Scientist: What surface of enoyl-CoA hydratase 1 does this 75-residue minibinder cover?

The target sequence is: MSTPVSVEGTDGVTSLVGEELGPSDWIEITQQMVDTFAEATGDHQWIHVDVERAREESPFGGPIAHGYLTLSLIPLVLPRLVQFTGFSMGVNYGTEKVRFPSPVPAGSRLRARAFVDRVTDVPGGVAVQITVTFEVEGSTKPACVATVVVRHYV

The starting binder is: GVTKEQAIAEVQKQKKLFHGVIDDDFFDKLMALIASSNLSPIEVLQALIDSGDPEITGYELAQLKFLKKKAEAMQ

Co-folded model of the target and the binder:
Amino acid sequence: MSTPVSVEGTDGVTSLVGEELGPSDWIEITQQMVDTFAEATGDHQWIHVDVERAREESPFGGPIAHGYLTLSLIPLVLPRLVQFTGFSMGVNYGTEKVRFPSPVPAGSRLRARAFVDRVTDVPGGVAVQITVTFEVEGSTKPACVATVVVRHYV
Amino acid sequence: GVTKEQAIAEVQKQKKLFHGVIDDDFFDKLMALIASSNLSPIEVLQALIDSGDPEITGYELAQLKFLKKKAEAMQ
């Protein structure tokens, strides 16, 4: 639905500092995604995978996604928000601060926004610090706020 | 109404169930506030729900609402 913002080279990336990008289109978070993530990570806590117990006993009214599942969606959503061209490669270098302010119910929809915090020179390219904010449809608090660092090399 | 002892017992149950998901500190502070307050447990819970405190997470807010609903059912 939406087209990502596209910029070229170091000057293009730097021009985005201070800009908010998005939101992305909505993504449904299904119970199958949650169950698959639980299998992949070994985190089978009842609040995620025990659907009937979660509906009956959880204060969240049903199963919720792992916070780390939401974080793991950055490689899916970020390219839908912004494209950095004119580089030979990009690398996920790391994260800074990550917070999970509110739960993500299974069956809900998420979307993301990105804010380009800063761009710094590194040998052979630039480091781009981006804060990605995930929101759940109908919620006033974000589901995840994550600052990531991506390096782009010329 | 629901007594302080009944409310604190329910908070302790939730603390055990949600250890590792919600900080123990949240539950400990809530129990201390219920114990020390002149307000009833339901009034304490409602005040926190209404406070707009940015330090209260969405997880914690869901717990407060759940605990209030439980306390109301006990009356």

Colleague: A largely nonpolar patch formed by the target's helical Trp46 and Ile47 and its loops around Pro59, Phe60 and Pro101, with Lys141 alongside. All structures and binding effects here are computed estimates, not measurements.

The binder's Phe18 rests against target Trp46, Ile47 and Pro59, and its Tyr59 against target Phe60, Pro101, Ser102 and Pro103. Each mutant is compared with its parent, the best design so far.

Scientist: Is binding worse or better with the binder replacements valine 21 to isoleucine, threonine 57 to glutamate and alanine 62 to glycine?

Colleague: Worse, by prediction. In the parent, Val21 meets target Ile47, Thr57 grazes target Pro101 and Lys141, and Ala62 meets target Phe60. The mutant cannot be placed reliably. Glycine may loosen the binder's fourth helix, but its effect is not isolated.

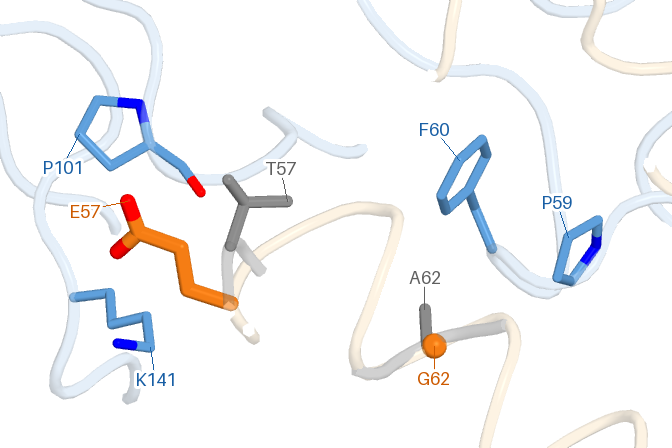
Threonine 57 to glutamate and alanine 62 to glycine, overlaid on the parent's pose near target Phe60, Pro101 and Lys141, with old side chains gray, new ones orange and target residues blue. The close-ups each come from a single predicted structure, whose polar contacts are dashed; some don't hold up in repeat predictions, and the text doesn't count them.

Scientist: Do leucine 17 to phenylalanine, tyrosine 59 to glycine and phenylalanine 66 to tyrosine cost us any binding?

Colleague: Yes, predicted binding drops. The parent's Leu17 skims target Trp46 and Arg53, and its Phe66 lies against target Pro59. The new contacts are uncertain, though removing the binder's Tyr59 ring plausibly sacrifices a broad contact surface.

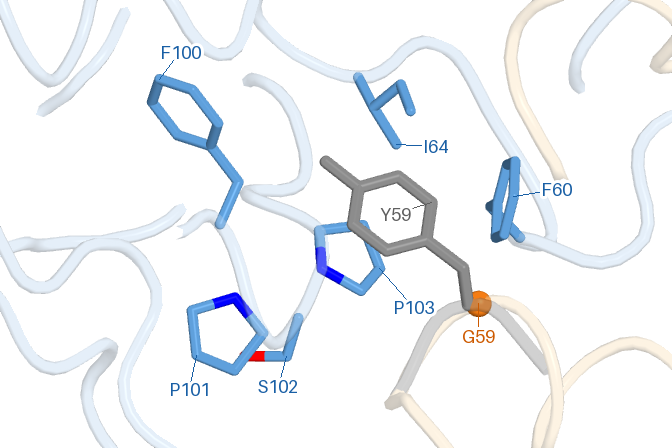
Tyrosine 59 to glycine, overlaid on the parent's pose beside target Phe60 and Pro101.

Scientist: With leucine 17 to phenylalanine and tyrosine 59 to proline, does the mutant bind more tightly or more loosely?

Colleague: More loosely, in the prediction, and without a dependable placement. Proline lacks both the aromatic ring that met target Phe60 and a backbone amide hydrogen. Either could matter, as could the binder's new Phe17.

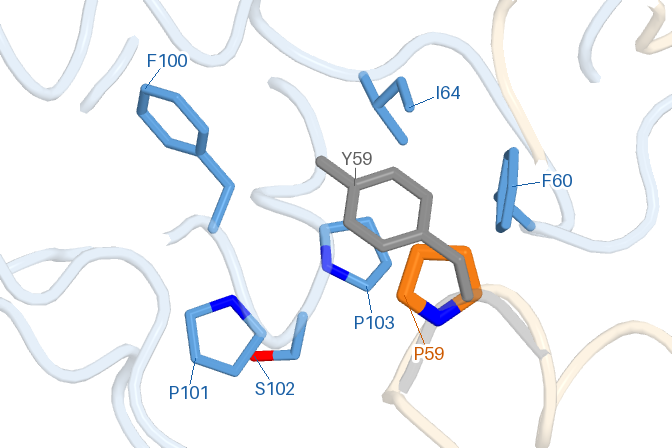
Tyrosine 59 to proline, overlaid on the parent's pose beside target Phe60 and Pro103.

Scientist: Do phenylalanine 18 to valine, isoleucine 56 to valine and tyrosine 59 to valine disrupt association?

Colleague: Yes, modelled association suffers, and no clear arrangement emerges. Valines probably cannot cover what the two rings did. The parent's Ile56 hydrogen-bonds to target Lys141 through backbone, which valine could in principle preserve.

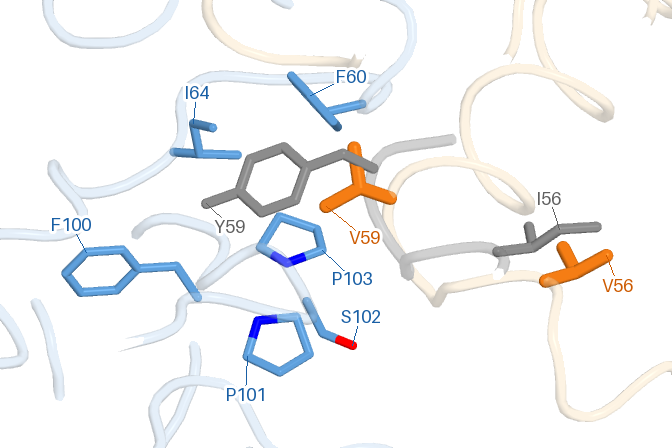
Tyrosine 59 to valine and isoleucine 56 to valine, with target Phe60 and Pro101.

Scientist: Tell me whether tyrosine 59 to arginine alone leaves binding better or worse.

Colleague: Predicted binding is worse, with the new contacts unresolved. A flexible, charged side chain seems a poor substitute for a flat ring against the target's Phe60 and prolines.

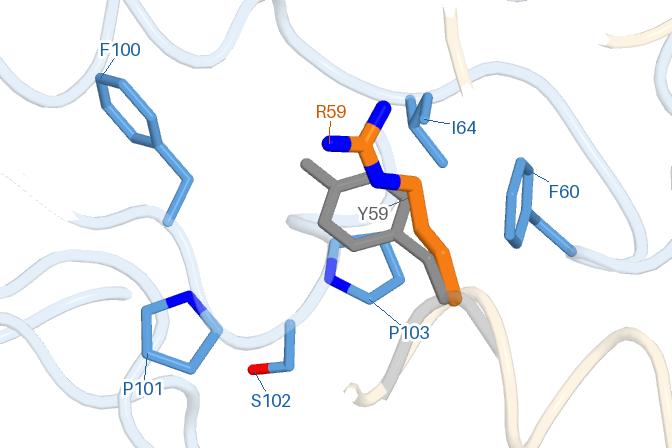
Tyrosine 59 to arginine, overlaid on the parent's pose near target Phe60, Pro101 and Pro103.

Scientist: Is binding worse or better with glutamine 63 to valine?

Colleague: Worse, as computed. The parent's Gln63 leans on target Pro59 from the fourth helix, while the mutant has no trustworthy fit. Valine is shorter and branches near the backbone, so it may reach less well and suit the helix less.

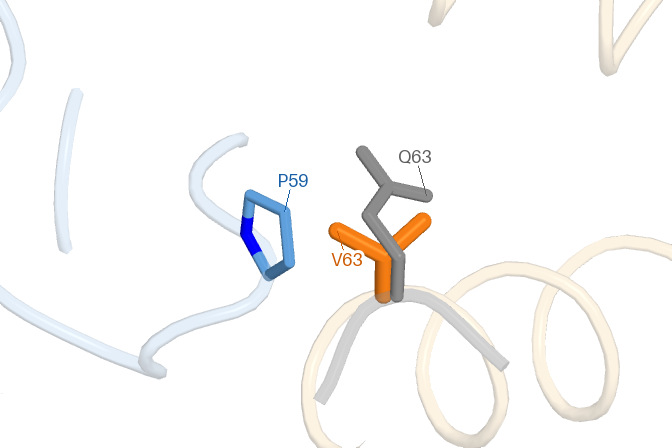
Glutamine 63 to valine, beside target Pro59.

Scientist: Is there a cost to phenylalanine 18 to valine, valine 21 to leucine and tyrosine 59 to phenylalanine?

Colleague: Yes, binding is expected to weaken, and the mutant's position is unclear. Both binder residues touching target Ile47 change, so the missing tyrosine hydroxyl cannot be singled out.

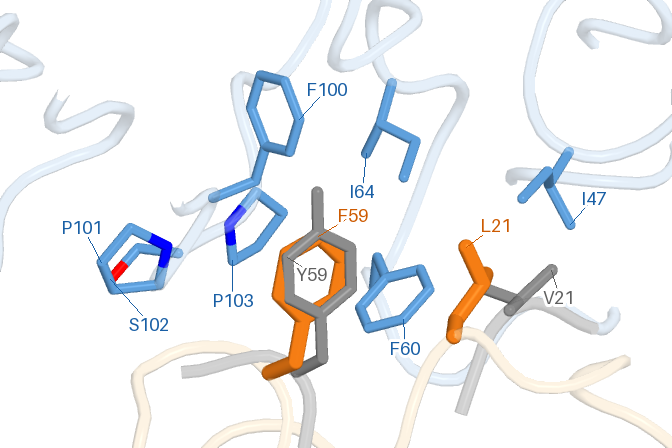
Tyrosine 59 to phenylalanine and valine 21 to leucine, with target Ile47, Phe60 and Pro101.

Scientist: Do isoleucine 56 to lysine, tyrosine 59 to histidine and phenylalanine 66 to glutamine make binding tighter or looser?

Colleague: Looser, by prediction, with no settled orientation. The rings facing target Phe60 and Pro59 give way to more polar groups, and a positive charge enters the loop beside target Lys141. Any of these might contribute.

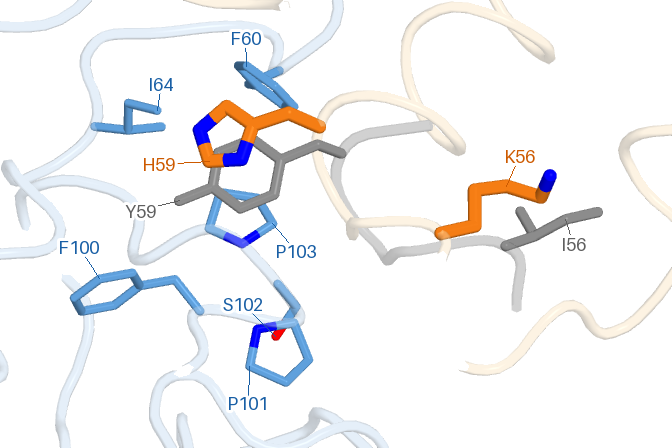
Tyrosine 59 to histidine and isoleucine 56 to lysine, with target Phe60 and Pro101.

Scientist: Does phenylalanine 66 to leucine by itself disrupt association?

Colleague: Yes, predicted association weakens. The parent's ring covers target Pro59, whereas leucine's contacts cannot be assigned. Aromatic faces pair well with proline rings, so hydrophobicity alone may be insufficient here.

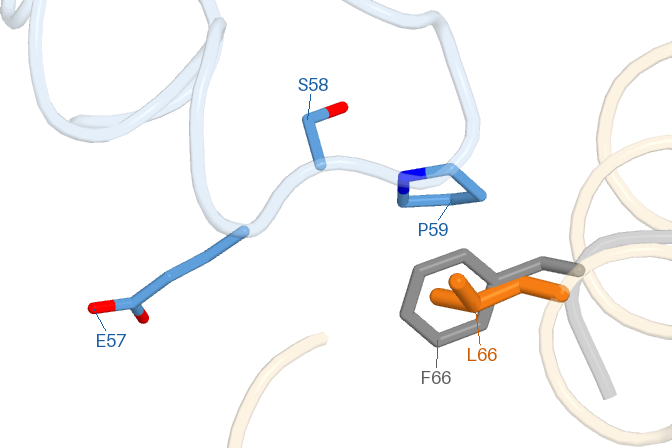
Phenylalanine 66 to leucine, near target Glu57, Ser58 and Pro59.

Scientist: Tell me how binding fares with glutamine 14 to phenylalanine, phenylalanine 18 to tryptophan and alanine 62 to isoleucine.

Colleague: It is predicted to be worse. The parent's Gln14, in the first helix, only brushes target Pro59, while its Phe18 and Ala62 already sit against the target. Enlarging all three may crowd the interface, though no reliable complex confirms that.

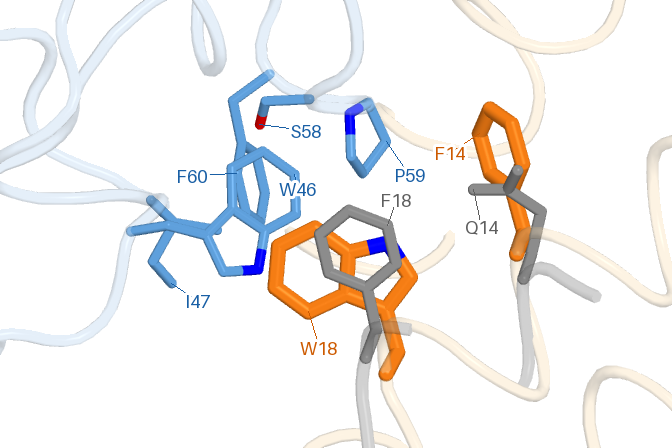
Phenylalanine 18 to tryptophan and glutamine 14 to phenylalanine, with target Trp46, Ile47 and Pro59.

Scientist: Is binding worse or better with glutamine 14 to phenylalanine, threonine 57 to isoleucine and alanine 62 to leucine?

Colleague: Worse, as modelled. The added hydrophobic bulk yields no convincing fit. Leucine may be too large where the binder's Ala62 meets target Phe60, but the other replacements could also be responsible.

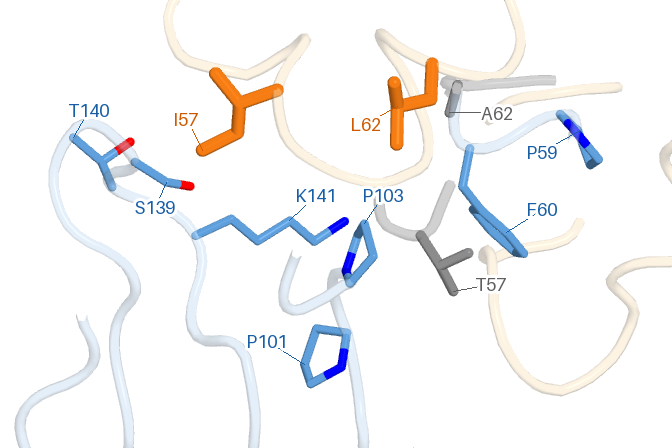
Alanine 62 to leucine and threonine 57 to isoleucine, with target Phe60, Pro101 and Lys141.

Scientist: Does tyrosine 59 to histidine on its own cost anything?

Colleague: Yes, computed binding falls and the placement becomes doubtful. Histidine is aromatic but smaller and more polar, so it probably covers the target's Phe60 and Pro101 loop less well.

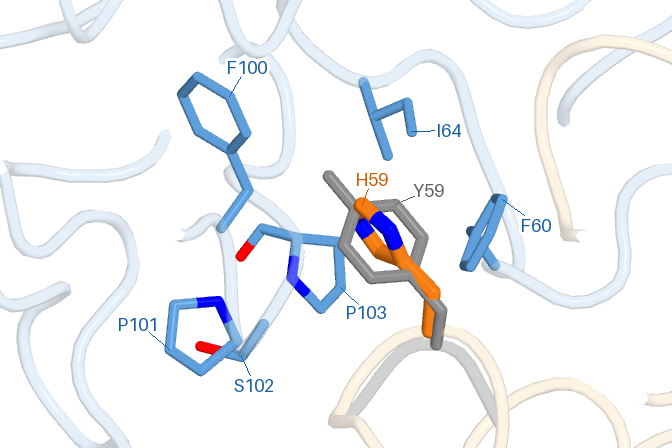
Tyrosine 59 to histidine, beside target Phe60, Pro101 and Pro103.

Scientist: Does the threonine 57 to aspartate mutant bind more tightly or more loosely than its parent?

Colleague: More tightly, by prediction, so it replaces the starting design as parent. Old and new loop residues alike only graze target Pro101 and Lys141, so the contacts do not explain the gain. Aspartate might attract that lysine or cap the binder's fourth helix. The earlier glutamate carried the same charge, but is longer and came with other replacements.

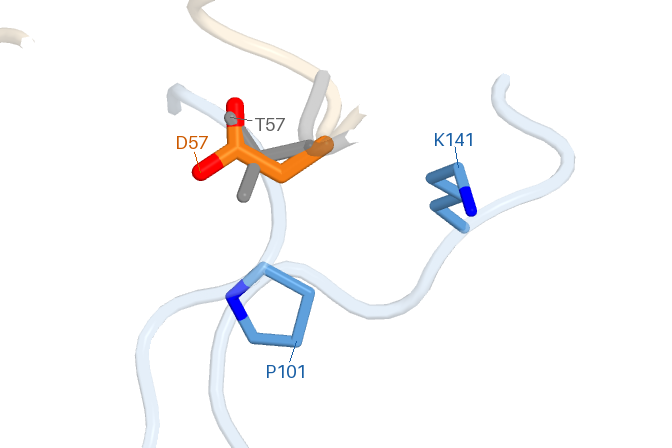
Threonine 57 to aspartate, near target Pro101 and Lys141.

Scientist: Do isoleucine 56 to phenylalanine, tyrosine 59 to asparagine and phenylalanine 66 to leucine disrupt association?

Colleague: Yes, severely, in the prediction. This parent's Ile56 lightly touches target Lys141, and its Phe66 lies along target Glu57, Ser58 and Pro59. The mutant has no credible placement. Losing the binder's Tyr59 and Phe66 rings is a likely cause, given the single replacements at those positions.

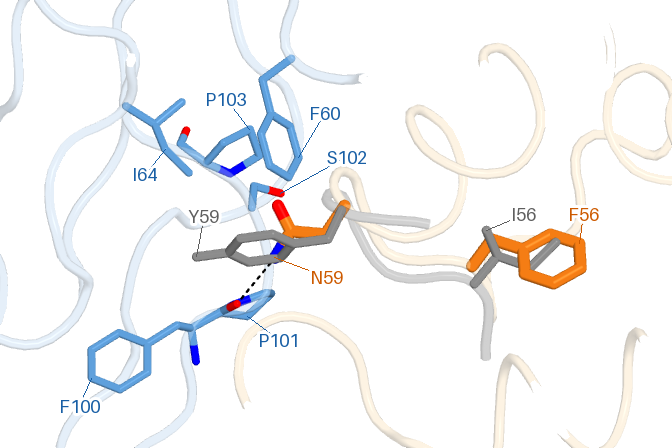
Tyrosine 59 to asparagine and isoleucine 56 to phenylalanine, with target Phe60 and Pro101.

Scientist: Tell me whether glycine 58 to asparagine with alanine 62 to serine leaves binding better or worse.

Colleague: Far worse, as computed. The parent's Gly58 makes a backbone-to-backbone hydrogen bond with target Pro101, and its Ala62 touches target Phe60. The new contacts are undetermined. Larger, polar residues may disturb that close approach in this parent.

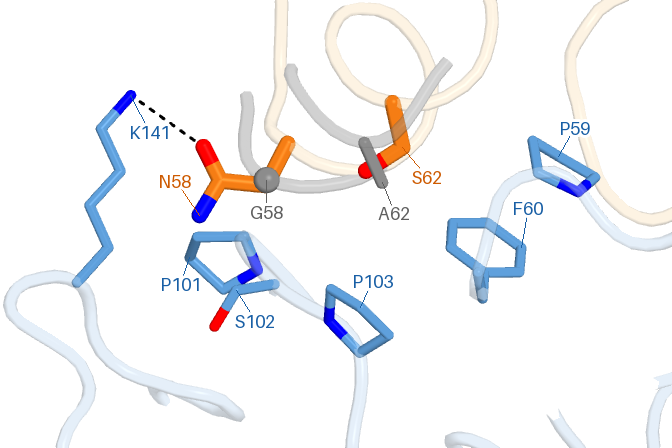
Glycine 58 to asparagine and alanine 62 to serine, with target Phe60, Pro101 and Ser102.

Scientist: Is binding worse or better with glutamine 14 to isoleucine and glycine 58 to serine?

Colleague: Much worse, by prediction, with no secure fit. Serine adds a side chain where the binder's backbone meets target Pro101, and isoleucine alters a glancing contact with target Pro59. Their effects cannot be separated.

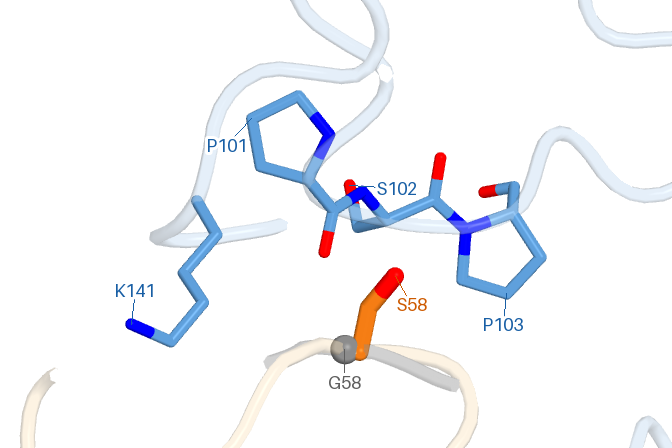
Glycine 58 to serine, overlaid on the parent's pose near target Pro101, Ser102 and Lys141.

Scientist: Do isoleucine 22 to phenylalanine and phenylalanine 66 to glutamine cost us binding?

Colleague: Yes, expected binding declines, and the arrangement is uncertain. Glutamine removes the ring lying along target Glu57 to Pro59. The binder's loop residue Ile22 has no lasting target contact, though replacing it could act indirectly.

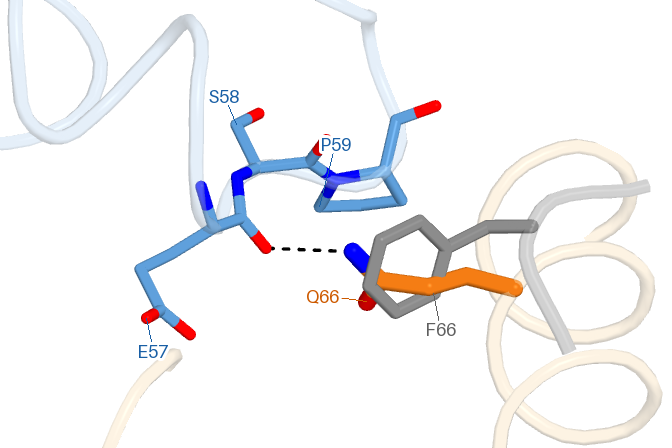
Phenylalanine 66 to glutamine, near target Glu57, Ser58 and Pro59.

Scientist: With phenylalanine 18 to leucine and asparagine 38 to threonine, is binding tighter or looser?

Colleague: Tighter, as modelled, and both carry forward. Where binder Phe18 met target Trp46, Ile47 and Pro59, Leu18 meets target Pro59 and Phe60. The binder's Val21 also gains contact with that Phe60, so leucine may let this region settle differently. Binder position 38, in a loop, makes no persistent target contact before or after, but a contribution cannot be excluded.

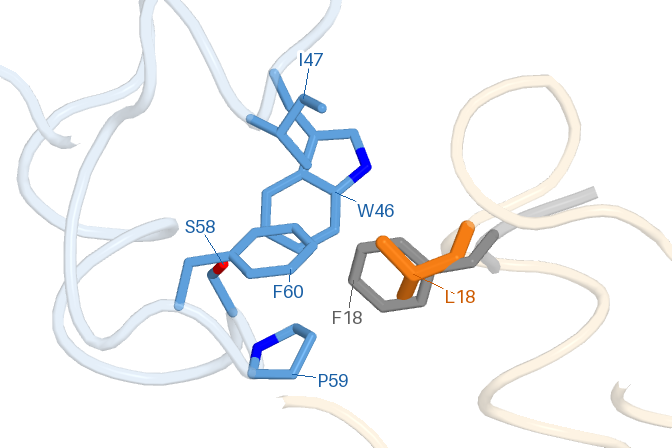
Phenylalanine 18 to leucine, with target Trp46, Ile47, Pro59 and Phe60.

Scientist: Do glycine 58 to asparagine, alanine 62 to serine and glutamine 63 to methionine disrupt association?

Colleague: No, predicted association improves, and all three are kept. Binder Asn58 retains the backbone bond to target Pro101, adds hydrogen bonds to target Ser102, Ser139 and Thr140, and rests against target Ser102 and Lys141. The binder's Ser62 and Met63 preserve the contacts with target Phe60 and Pro59, respectively. Elsewhere, its Leu18 reaches target Ile47, its Tyr59 reaches target Phe100, and its Ile56 regains the backbone bond to target Lys141.

The same asparagine and serine did far worse earlier, without the binder's Met63, Leu18 and Thr38. Their value therefore seems to depend on context, and no single replacement can take the credit.

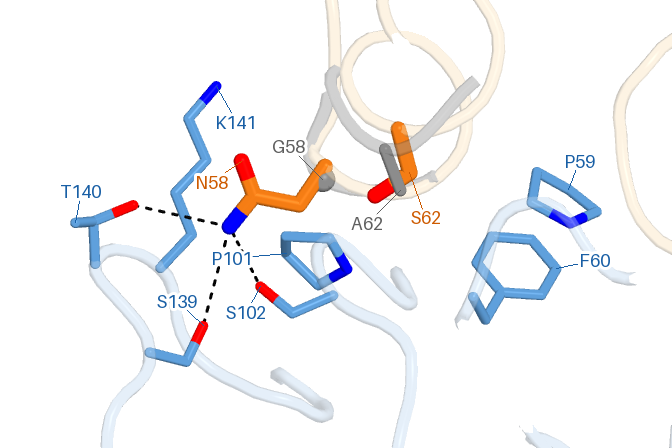
Glycine 58 to asparagine and alanine 62 to serine, with target Phe60, Pro101, Ser102, Ser139 and Thr140.

Scientist: Which design is best overall?

Colleague: That last mutant, predicted to bind far better than the start, with a confidently modelled interface. It carries Leu18, Thr38, Asp57, Asn58, Ser62 and Met63.

Its sequence is: GVTKEQAIAEVQKQKKLLHGVIDDDFFDKLMALIASSTLSPIEVLQALIDSGDPEIDNYELSMLKFLKKKAEAMQ

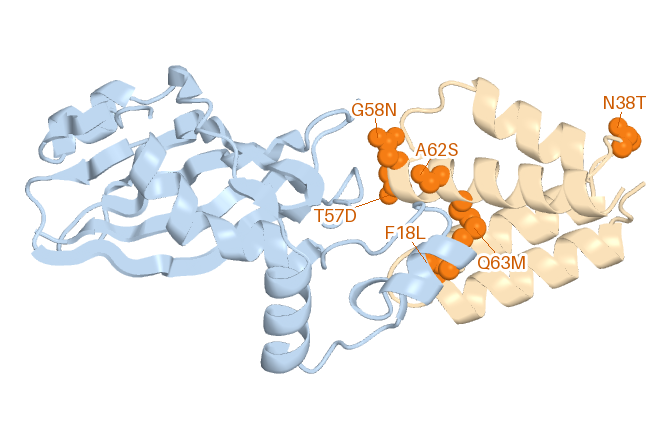
The final complex, with the target pale blue, the binder pale orange and side chains that differ from the start as orange spheres.

Scientist: What does this target want from a binder?

Colleague: The predictions favor nonpolar cover for the target's Pro59 and Phe60, bordered by hydrogen bonds. On the binder's fourth helix, that means large aromatic rings at Tyr59 and Phe66, a small residue at 62, and a long, flexible side chain such as methionine at 63. The binder's aliphatic Leu18 and Val21 complete the cover, while its Leu17 makes backbone hydrogen bonds to target Gln45 and Trp46, and its His19 to target Gln45.

Aspartate is favored at binder position 57. Asparagine at 58 links the target's Ser102 and Ser139 loops, but is favored only alongside the other final replacements.

The predictions argue against trading binder Tyr59 for histidine or arginine, Phe66 for leucine, or Gln63 for valine. They also discourage glycine or bulky residues at binder position 62, and valine or tryptophan at 18, though that evidence comes only from combined replacements.